# Mutating a minibinder against an anti-sigma factor antagonist

The target is an anti-sigma factor antagonist: MIARLGTLGQEHPVTGVTIWRGCAVVHLAGELDLHNAPLLHRTLIELIDGGCRRVVVDATGLNFCDSVGLGVLIDAFKSMHAFSGELRLAAPDRNVRATLRMTGLIDVLGVRDTLQEVLDEFAD

The starting minibinder: MELKTNYGGRPLTPEEEKEVDREYFELLEEAKDDPEMYALVKGLYKFYKYVQKLLKQGIIKPFN

No experiment stands behind these structures or binding outcomes; all are computed predictions.

## 1. L44I

Problem: Binder L44, in helix 2, rests against target T99, M102 and T103. Does L44I lose or gain predicted affinity relative to the starting design?

Solution: It loses a great deal, and no reliable bound arrangement emerges. Isoleucine branches nearer the backbone and may fit this patch poorly.

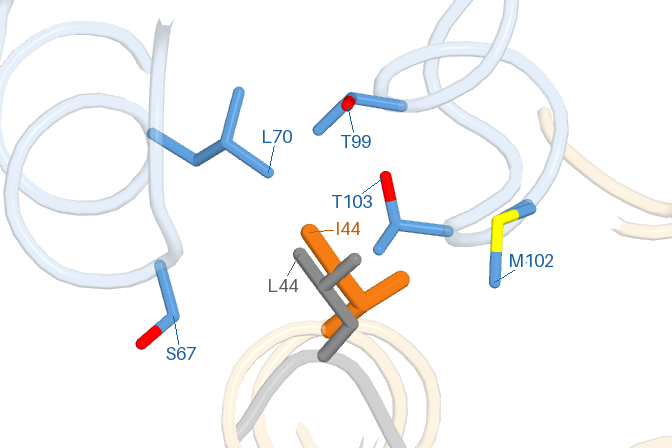
L44I laid onto the earlier pose, with the old side chain gray, the new one orange, and target residues including T99, M102 and T103 blue. Dashes in these pictures mark polar contacts in a single prediction; the text follows the consensus of the predictions, so the two can differ.

## 2. L44S

Problem: Does L44S, beside the same target T99, M102 and T103, reduce predicted affinity?

Solution: Yes, sharply, and the binder's placement becomes uncertain. Small, polar serine probably cannot fill the hydrophobic space that leucine occupies.

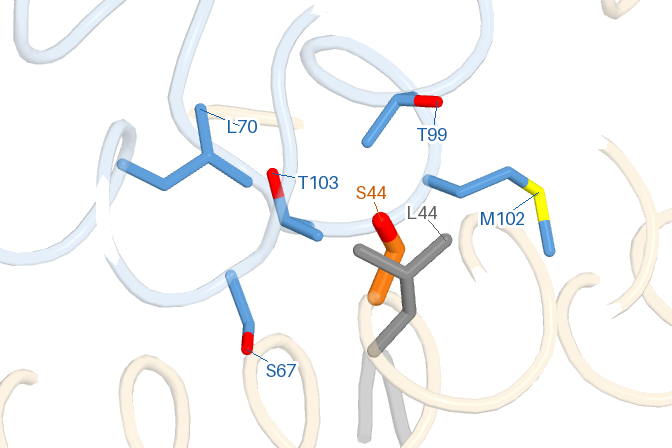
L44S beside target T99, M102 and T103.

## 3. L40A/P62Y

Problem: Binder L40, in helix 2, contacts target F64 and D66, while binder loop residue P62 grazes target D107 and V108. Is L40A/P62Y predicted to bind less or more avidly than the running best?

Solution: Far less avidly, with no dependable docking. Alanine may leave a gap, or replacing proline may loosen the loop; the two mutations cannot be separated here.

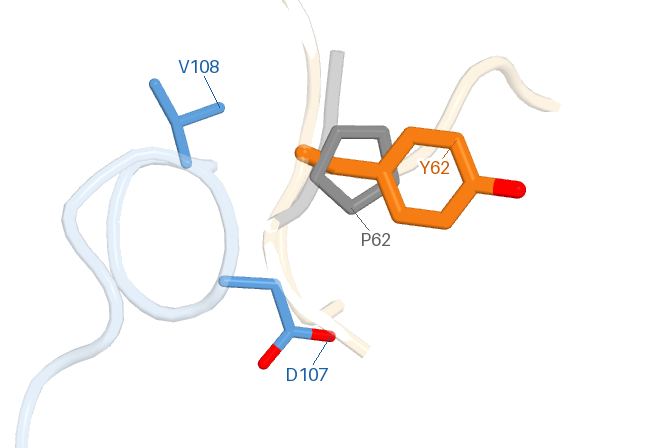
P62Y beside target D107 and V108.

## 4. N6S

Problem: Binder loop residue N6 only brushes target R101. Would N6S make a stronger or weaker candidate?

Solution: Neither; predicted binding is about equivalent. Serine also just brushes target R101, so neither polar side chain seems to contribute much. The starting design remains the running best.

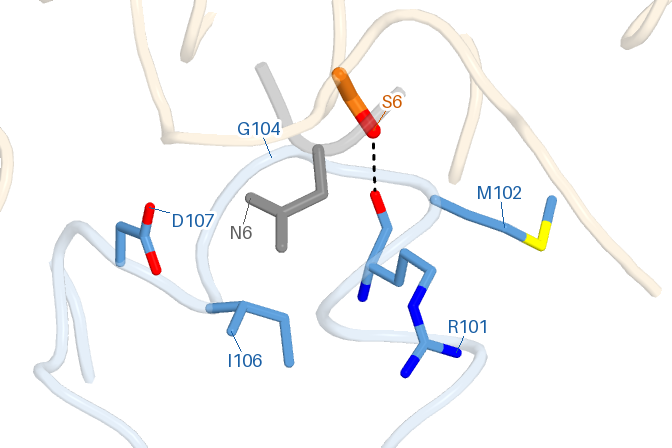
N6S near target R101, M102 and D107.

## 5. F63K

Problem: Binder F63, in the C-terminal loop, lies against target R88 and G110 and shares a backbone hydrogen bond with target D107. Does F63K lose or gain predicted affinity?

Solution: It loses heavily, leaving no trustworthy complex. Lysine's positive charge may be unwelcome beside target R88.

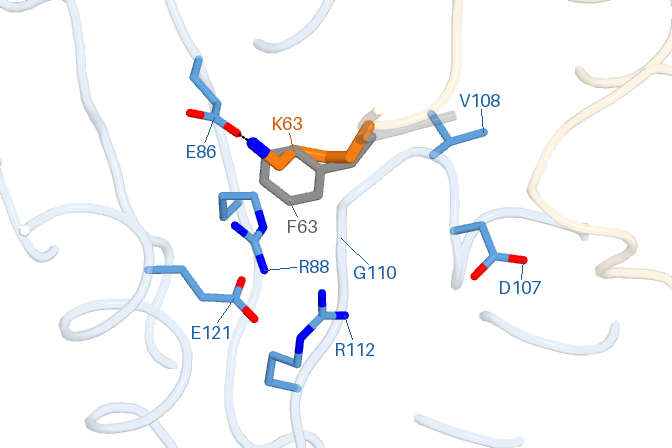
F63K beside target R88, D107 and G110.

## 6. Y24V

Problem: Binder Y24, in helix 1, presses against target M102 and hydrogen-bonds to its backbone. Does Y24V reduce modelled affinity?

Solution: Yes, greatly, and the binder cannot be placed with confidence. Valine lacks both the reach and the hydroxyl that this contact probably requires.

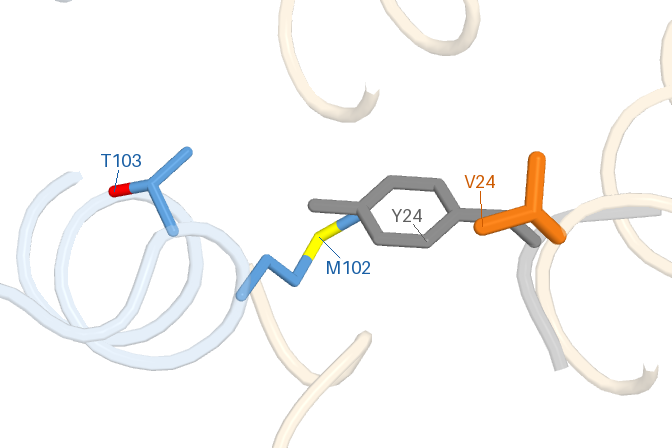
Y24V laid onto the earlier pose, with target M102 and T103.

## 7. Y24L/K61F

Problem: Binder Y24 holds target M102, while binder loop residue K61 skims target F77 and V108. Should we expect Y24L/K61F to bind less or more avidly?

Solution: Much less avidly in the prediction, with no settled pose. Leucine, like valine, cannot supply tyrosine's hydrogen bond, although K61F may share responsibility.

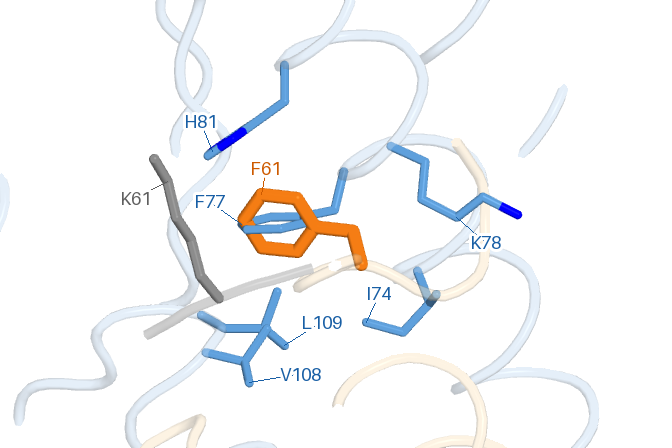
K61F laid onto the earlier pose, with target F77, H81 and V108.

## 8. Y48L

Problem: Binder Y48, in helix 2, makes only glancing contact with target M102 and T103. Would Y48L be a stronger or weaker candidate?

Solution: Much weaker, as modelled, and its position on the target is unresolved. The sparse contacts do not explain this; perhaps the ring supports the binder's own fold.

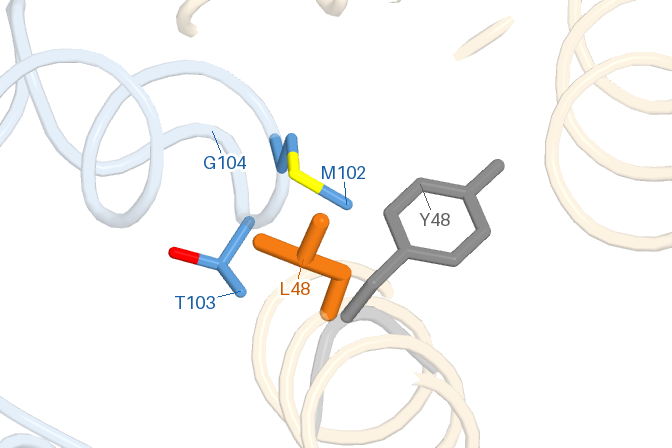
Y48L laid onto the earlier pose, with target M102, T103 and G104.

## 9. F63T

Problem: Binder F63 meets target R88, G110 and the backbone of D107. Does F63T lose or gain predicted affinity?

Solution: It gains, and this mutant becomes the running best. Threonine preserves those contacts and adds a hydrogen bond to the backbone of target V108. A small, uncharged side chain with a hydroxyl seems to suit this stretch of target backbone better than phenylalanine or lysine.

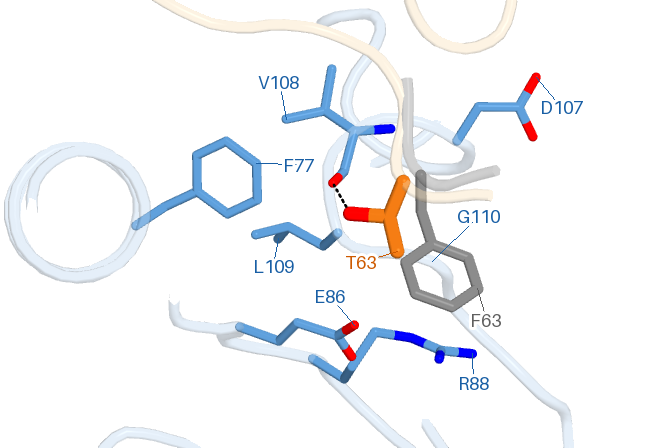
F63T beside target R88, D107, V108 and G110.

## 10. F47I

Problem: Binder F47, in helix 2, sits against target S67, L70, G71, I74 and T103. Does adding F47I reduce predicted affinity?

Solution: No, it raises it, making F47I/F63T the running best. Isoleucine retains target S67, L70 and T103. Binder Y50 now reaches target I74, and new hydrogen bonds join binder T5 to the target R101 backbone and the binder G8 backbone to target D107. Binder M1, L40 and I60 lose contact with target M102, F64 and V108, respectively. The smaller hydrophobic side chain may let the whole binder settle more favorably.

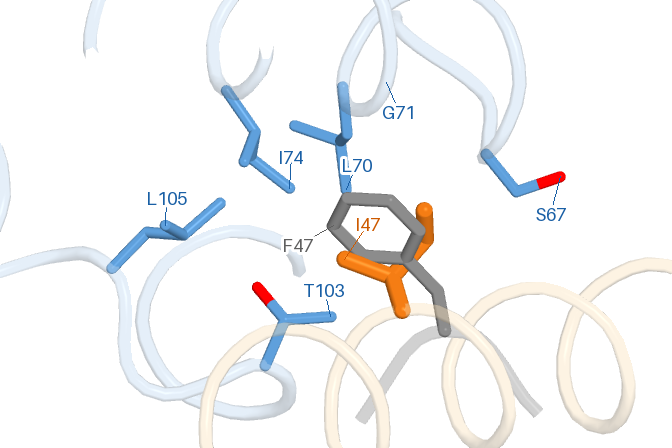
F47I beside target S67, L70, I74 and T103.

## 11. Y7R

Problem: Binder loop residue Y7 scarcely reaches target D107. Is Y7R predicted to bind less or more avidly than the running best?

Solution: About equally avidly, so tyrosine stays. Arginine also scarcely reaches target D107, and the opposite charges apparently form no useful pair.

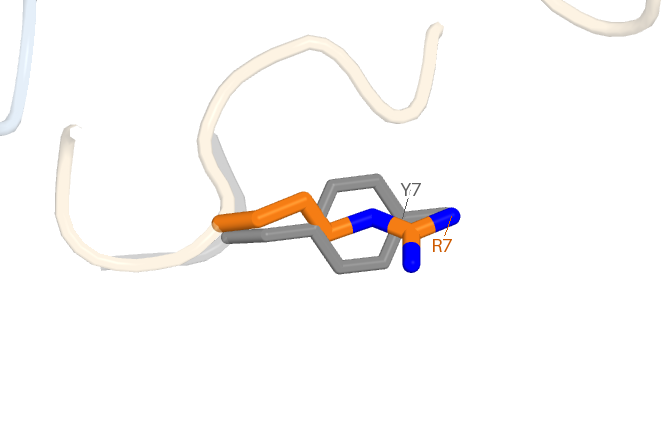
Y7R, with no target residue close enough to be drawn.

## 12. I60K

Problem: Binder loop residue I60 leans on target F77 and K78. Would I60K be a stronger or weaker candidate?

Solution: Far weaker by prediction, with no convincing bound structure. Lysine probably sacrifices hydrophobic packing while bringing a like charge toward target K78.

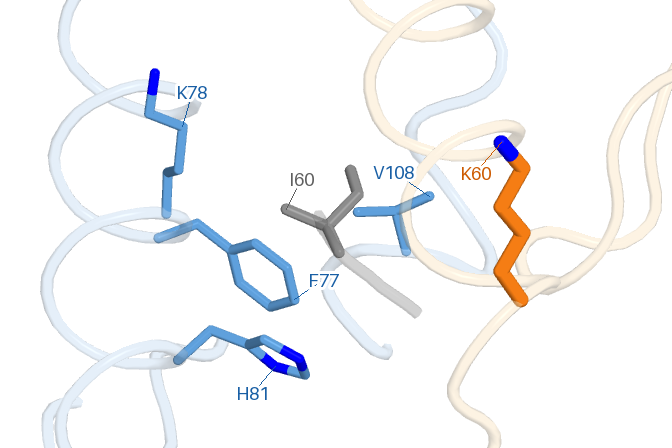
I60K laid onto the earlier pose, with target F77 and K78.

## 13. K61Y

Problem: Binder K61 now rests on target H81. Does K61Y lose or gain predicted affinity?

Solution: Neither, and it is not kept. Tyrosine adds a hydrogen bond to target H81, and binder I60 regains target V108. However, binder Y48 and L55 lose packing against target T103 and V108, respectively, and binder T63 loses a backbone-to-backbone hydrogen bond with target V108. These changes plausibly cancel.

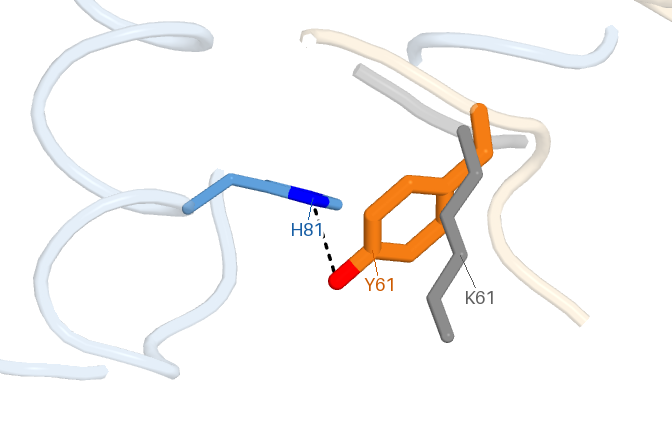
K61Y beside target H81.

## 14. I47L/P62L

Problem: Binder I47 contacts target S67, L70 and T103, and binder P62 grazes target D107 and V108. Does I47L/P62L reduce computed affinity?

Solution: Yes, severely. Binder L47 keeps the same partners and L62 packs more closely, but the binder G8 and T63 backbones lose hydrogen bonds to target D107 and V108, respectively. Proline may have been holding the loop in shape, though neither mutation is tested alone.

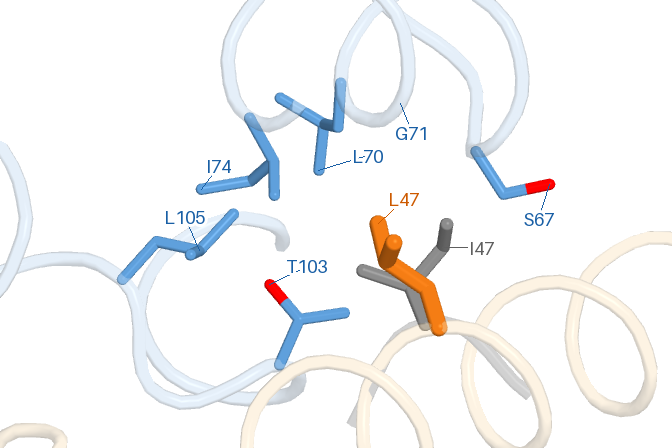
I47L beside target S67, L70 and T103.

## 15. Y50H

Problem: Binder Y50, in helix 2, covers target I74 and hydrogen-bonds to target D75. Is Y50H expected to bind less or more avidly?

Solution: Less avidly, as modelled. Histidine keeps the packing but loses the hydrogen bond, probably because it is too short to reach the carboxylate.

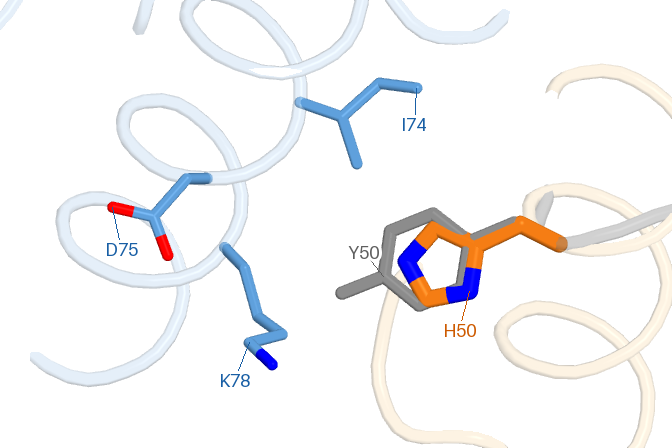
Y50H beside target I74, D75 and K78.

## 16. L44I/K61S

Problem: Binder L44 touches target T99, M102 and T103, and binder K61 touches target H81. Would L44I/K61S be a stronger or weaker candidate?

Solution: Weaker, the prediction suggests, so F47I/F63T remains the running best. Isoleucine loses target T103, and serine only skims target F77, H81 and V108. Binder I60 regains target V108, but the binder's T5 and G8 hydrogen bonds and Y48 packing disappear. Its earlier result makes L44I the likelier cause.

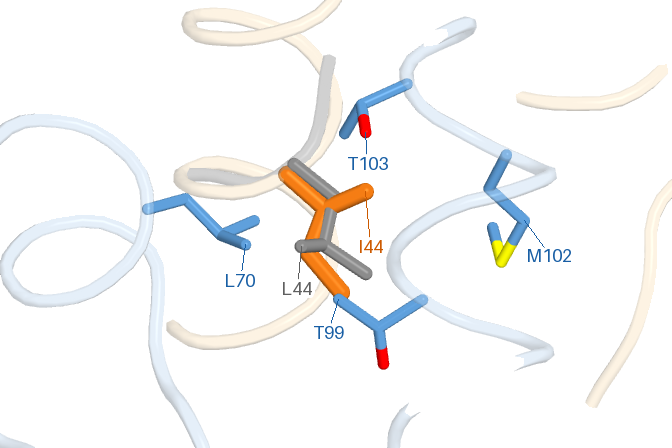
L44I beside target T99, M102 and T103.

## 17. E2D/K61S

Problem: Binder E2, in the N-terminal loop, packs against target R101 and forms a salt bridge with it; binder K61 contacts target H81. Does E2D/K61S lose or gain predicted affinity?

Solution: It gains, and both mutations are kept. Aspartate preserves the packing and salt bridge, serine makes only light contact, and binder M1 and I60 regain target M102 and V108, respectively. The shorter acid may draw the N-terminus closer, but neither mutation can be credited alone. The binder's T5, G8 and Y48 contacts vanish here too, so their loss alone is unlikely to explain the previous mutant.

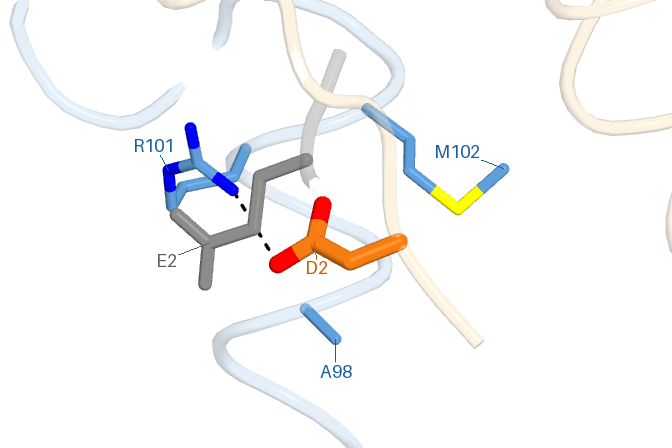
E2D, with the old binder laid onto the new pose, beside target A98, R101 and M102.

## What this target wants

The overall best is E2D/F47I/K61S/F63T, predicted to bind far better than the start: MDLKTNYGGRPLTPEEEKEVDREYFELLEEAKDDPEMYALVKGLYKIYKYVQKLLKQGIISPTN

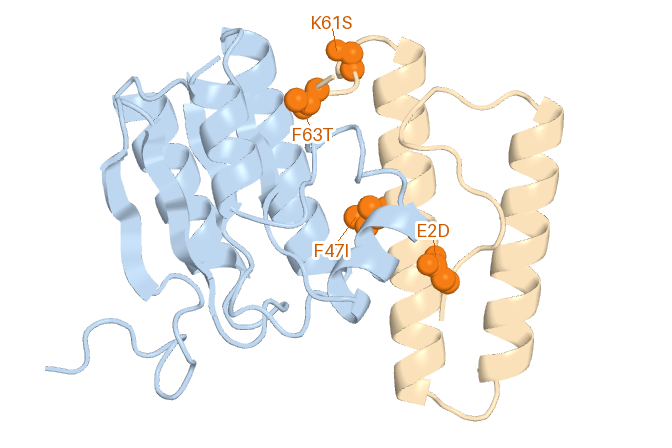
The final complex, with the target pale blue, the binder pale orange and side chains that differ from the start as orange spheres.

The predictions favor a carefully shaped hydrophobic face on binder helix 2: leucine at 44 against target T99, M102 and T103, and isoleucine rather than phenylalanine at 47 against target S67, L70, I74 and T103. Binder I60 extends this packing to target F77, K78 and V108.

Around that face, they favor polar groups with suitable reach. Binder Y24 hydrogen-bonds to the target M102 backbone, binder Y50 to target D75 and K78, and binder T63 to the target V108 backbone. An acid at binder position 2 pairs with target R101. Binder positions 6, 7 and 61 appear more tolerant.

Within the binder, the predictions disfavor lysine at 60 or 63, isoleucine or serine at 44, and the shorter replacements tried for Y24, Y48 and Y50. They also suggest keeping L40 and P62, although that evidence comes only from double mutants.